# Side-chain swaps in a nanobody against a DUF427 protein

The target was a DUF427 domain-containing protein from Devosiaceae.

Target sequence: MAQQQCLDKDIKIRPAEGRVHVFFDDAEIISSTRALELDEEGCPLRLYIPLEDIRPDLLLDSDTKTTCPYKGEANYFNLRSATATAEDAAWYYPEPCPLVEDIRHHVAFYGDRVRFERSEI

Starting nanobody, numbered sequentially along the chain: QVQLQESGGGLVQAGGSLRLSCKASGIILSKLYNTWYRQAPGKERELVALILSESLILTVDSVKGRFTISRDNVQNTVYLEMNNLKPEDTAVYYCNAQGRKSPESYWGQGTQVTVSS

All structures and binding outcomes here were computed, and none was checked by experiment.

1. The first swap, R100S, changed CDR3 of the starting nanobody, which served as the reference. Arg100 had rested against the target's Asp61, forming a salt bridge and a backbone-to-backbone hydrogen bond with it. When R100S went into the binder, predicted affinity fell sharply. The mutant could not be placed reliably on the target, probably because a short, neutral serine could not replace the charge pairing.

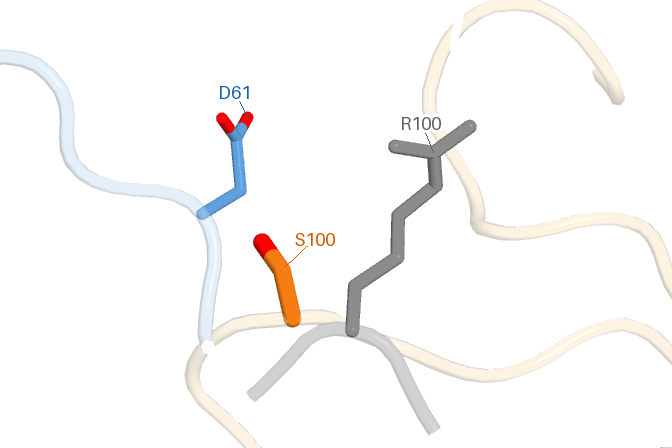
R100S beside target Asp61, with the old side chain in gray, the new one in orange and the target's residues in blue. Only one of the repeated predictions is pictured each time, with dashes for its possible hydrogen bonds; only those that persist from model to model count as bonds in the text.

2. In CDR2, L58Q replaced a leucine that lay against the target's Leu51, Glu52 and His105. The prediction: a much worse binder. No convincing complex emerged, suggesting that a polar amide was a poor neighbor for the target's nonpolar Leu51.

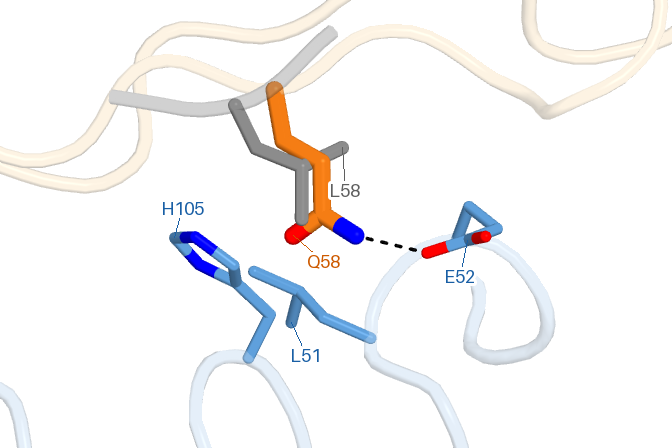
L58Q with target residues Leu51, Glu52 and His105.

3. G99Y put a ring on a CDR3 glycine that only grazed the target's Arg80. The model suggested that this left affinity far lower than before. The binder's position became uncertain, and so slight a contact did not explain the loss. The loop may have needed glycine's small size or flexibility.

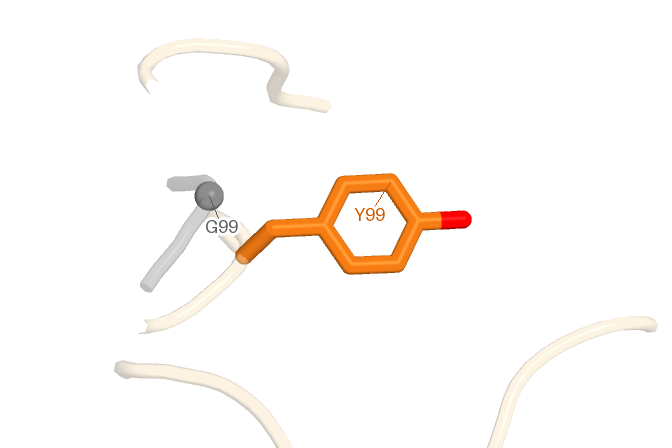
G99Y, with no target residue near enough to be drawn.

4. S102E made a CDR3 position acidic where serine had formed a backbone hydrogen bond with the target's Arg80. In this mutant, predicted recognition of the target was poorer. Glutamate can pair with arginine, but there was no dependable binding geometry to show such a pair or explain the decline.

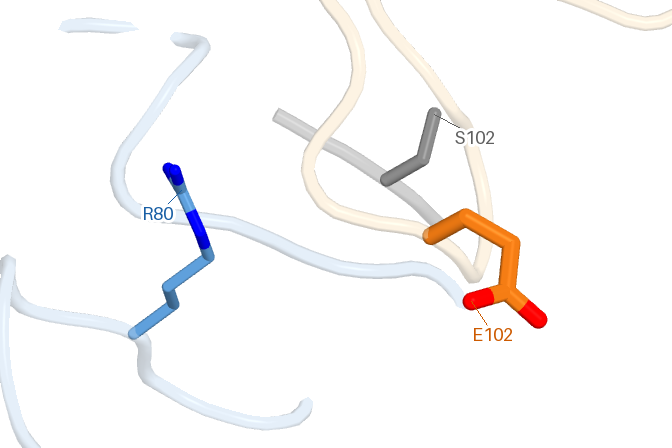
S102E beside target Arg80.

5. T35P changed a CDR1 threonine that brushed the target's Pro56. The binder bearing it was predicted to fall far short of the reference and had no well-defined placement. Proline restricts the backbone and lacks an amide hydrogen, so it may have disturbed the nanobody's own fold.

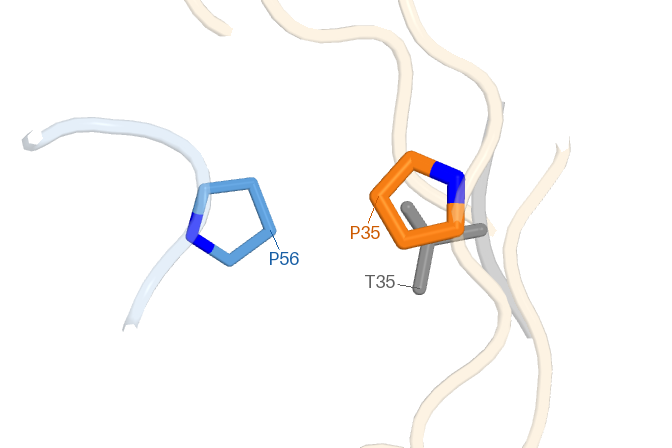
T35P near target Pro56.

6. L58I exchanged the CDR2 leucine touching the target's Leu51, Glu52 and His105 for its isomer. With this swap, the binder's modelled hold loosened, and its orientation was left in doubt. Since both side chains are hydrophobic, shape probably mattered: isoleucine branches closer to the backbone.

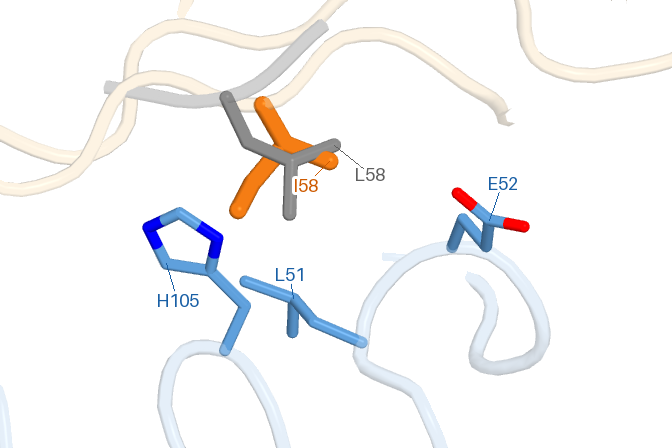
L58I with target residues Leu51, Glu52 and His105.

7. L52F enlarged another CDR2 leucine, one that leaned on the target's Leu51. When the swap went in, predicted affinity fell. No trustworthy contacts could be read from the mutant, though a rigid ring may have been harder to accommodate than leucine.

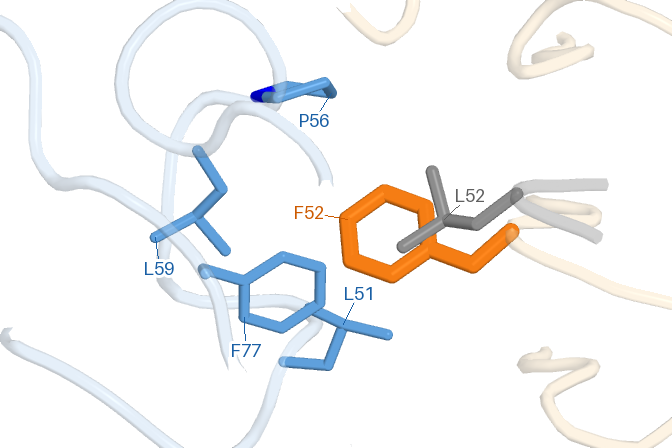
L52F among target residues Leu51, Pro56, Leu59 and Phe77.

8. L58F introduced an aromatic ring where the binder's Leu58 met the target's Leu51, Glu52 and His105. The computed result: a far worse binder. The mutant found no clear binding mode, possibly because the extra bulk kept CDR2 from settling against the target.

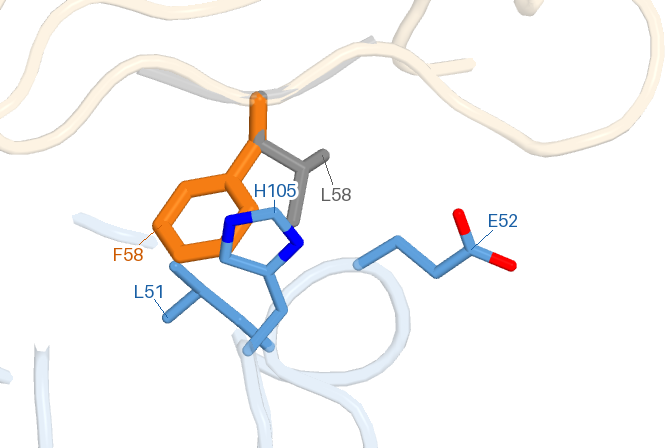
L58F laid onto the reference's pose, with target Leu51, Glu52 and His105.

9. S55E added a negative charge to CDR2, at a serine that made only glancing contact with the target's Pro94. The model suggested that affinity stayed about where it was. Glutamate likewise just skimmed Pro94, apparently adding little and disturbing little. The starting nanobody remained the reference.

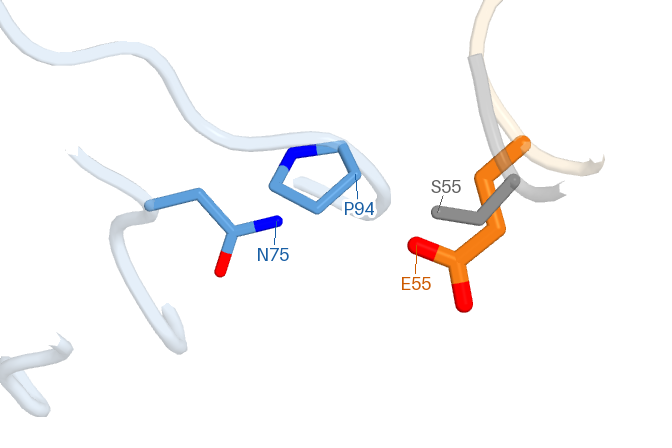
S55E near target Asn75 and Pro94.

10. Q98L replaced a CDR3 glutamine that sat against Asp57, in a helix of the target. In this mutant, predicted recognition was much better, and it became the reference. Leucine kept the Asp57 contact and also reached the target's Pro56, whose nonpolar ring likely suited a hydrocarbon side chain better than an amide.

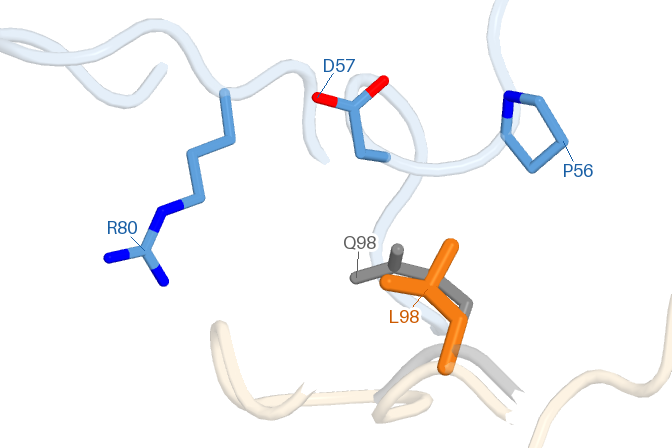
Q98L with target residues Pro56, Asp57 and Arg80.

11. S55K placed a positive charge at the CDR2 serine on the edge of the target's Pro94. The binder bearing it outperformed the reference in the prediction, so the swap was carried forward with Q98L. Lysine lay along the target's Pro94 and Glu95 and formed a salt bridge with the latter, while the binder's Leu58 regained contact with target His105. Because glutamate had made no difference here, the sign of the charge probably mattered more than length alone.

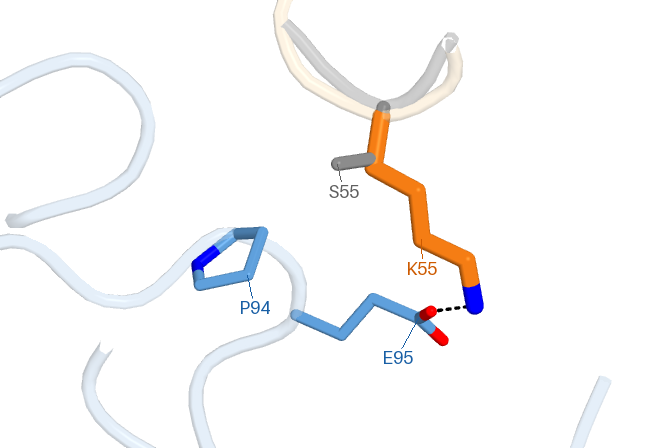
S55K beside target Pro94 and Glu95.

12. L58P put proline in place of the CDR2 leucine contacting the target's Leu51, Glu52 and His105. With it, the predicted hold loosened greatly, and no reliable complex was found. Although proline is compact, its constrained backbone may have distorted this stretch of the binder.

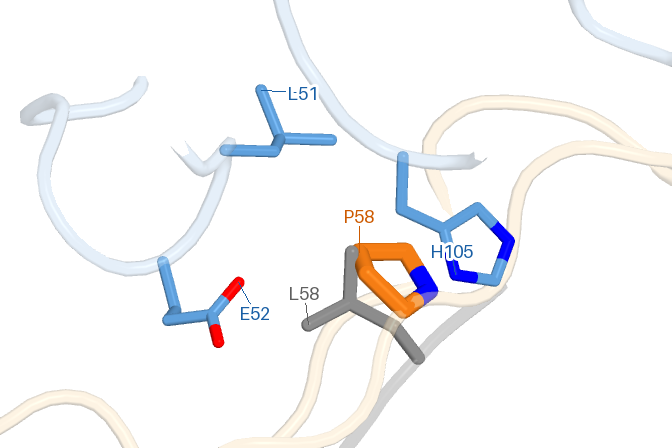
L58P with target residues Leu51, Glu52 and His105.

13. K101W replaced a CDR3 lysine that touched the target's Asp61 and formed a salt bridge with its Asp63. When tryptophan went in, computed affinity dropped steeply. The ring still rested on Asp61, but the salt bridge was gone, suggesting that bulk could not substitute for positive charge on this acidic patch.

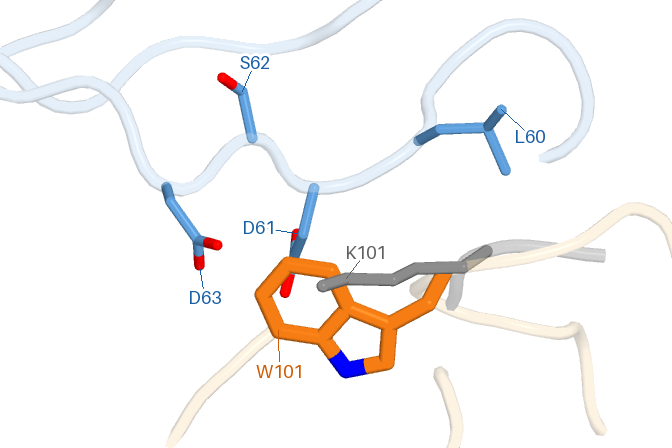
K101W alongside target Leu60, Asp61, Ser62 and Asp63.

14. Y33N shortened a CDR1 tyrosine that hydrogen-bonded to the target's backbone at Leu59 and Asp61, and also pressed against Asp61 and bonded to its side chain. The model suggested that this left affinity much lower. Asparagine made no consistent contact, presumably for lack of reach. The binder's Ser53 gained a hydrogen bond to target Asp61, but its Lys55 and Arg100 lost their salt bridges, and Lys55 ended up near the target's similarly charged Lys65. Tyrosine may therefore have helped align the wider interface.

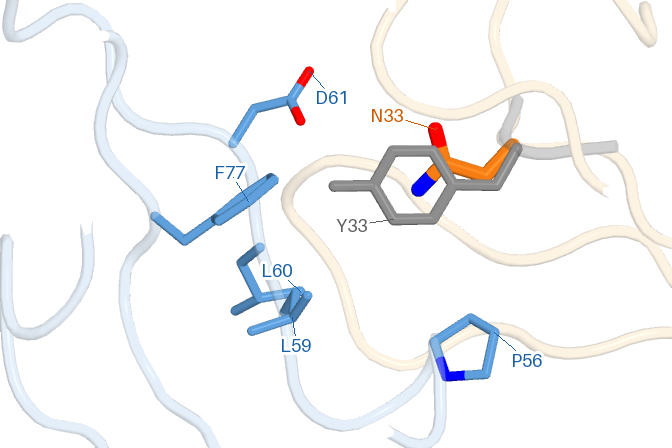
Y33N among target residues Pro56, Leu59, Leu60, Asp61 and Phe77.

15. L56Y enlarged a CDR2 leucine nestled against the target's Leu51, Tyr92 and His105. In this mutant, predicted recognition was far poorer. Tyrosine kept those partners, reached target Pro94 and hydrogen-bonded to the backbone of His105. However, the binder's Leu52, Lys55 and Leu58 lost their packing against the target's Leu51, Glu95 and His105, respectively. The ring seemed to win its contacts at its neighbors' expense.

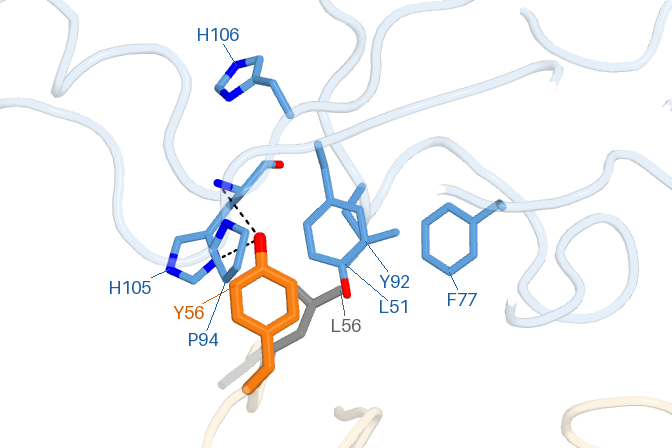
L56Y among target residues Leu51, Phe77, Tyr92, Pro94, His105 and His106.

16. L58A trimmed the CDR2 leucine facing the target's Leu51, Glu52 and His105 to a methyl group. With it, the modelled hold tightened markedly, and the swap was kept. Alanine still touched Leu51 and Glu52, though not His105. The binder's Ile57 gained a backbone hydrogen bond to target His105, its Leu56 reached Phe77, and its Tyr33 packed against Leu59. In the framework, Val60 lost contact with target Glu52, and the binder's own Asp61 lost a backbone hydrogen bond to that residue and a salt bridge to target Arg34. A small side chain without proline's constraints probably let CDR2 sit closer.

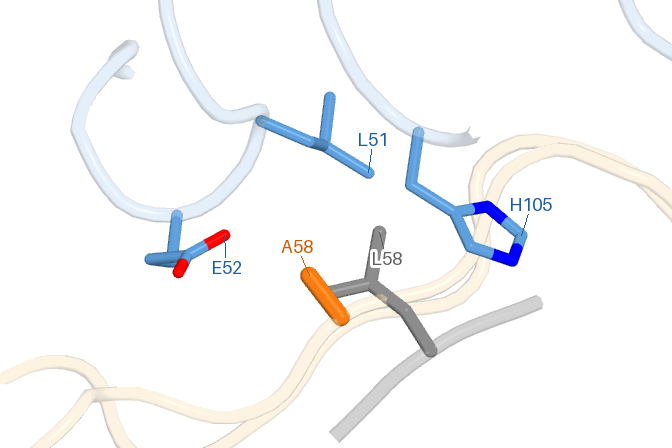
L58A with target residues Leu51, Glu52 and His105.

The best design overall combined S55K, L58A and Q98L. It was predicted to bind far better than the starting nanobody, and its interface was modelled with confidence.

Final sequence: QVQLQESGGGLVQAGGSLRLSCKASGIILSKLYNTWYRQAPGKERELVALILSEKLIATVDSVKGRFTISRDNVQNTVYLEMNNLKPEDTAVYYCNALGRKSPESYWGQGTQVTVSS

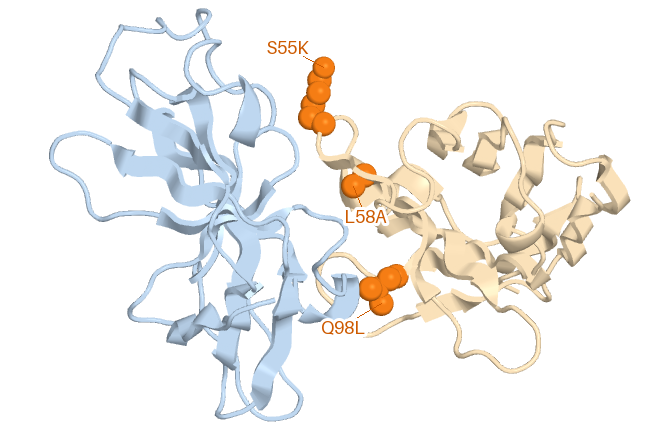
The whole final complex, with the target in pale blue, the binder in pale orange and the side chains changed by S55K, L58A and Q98L as orange spheres.

Against the target's acidic Asp61 and Asp63, the predictions favored positive side chains at binder positions 100 and 101, together with a tyrosine at 33 to reach the backbone of the adjoining strand. They also favored a nonpolar leucine at binder position 98, facing the target's Pro56. Lysine was preferred at binder position 55, beside the target's Pro94 and Glu95, although its salt bridge was not evident in the final model.

Around the target's Leu51, the predictions favored modestly sized nonpolar side chains on the binder: leucine at 52 and 56, and alanine at 58. They argued against aromatic rings at those positions, and against glutamine, isoleucine or proline at 58. Elsewhere in the binder, Thr35, Gly99 and Ser102 were better left alone than changed to proline, tyrosine and glutamate, respectively. Overall, the models preferred a binder that met the acidic patch with positive charge and covered the nonpolar patch without crowding it.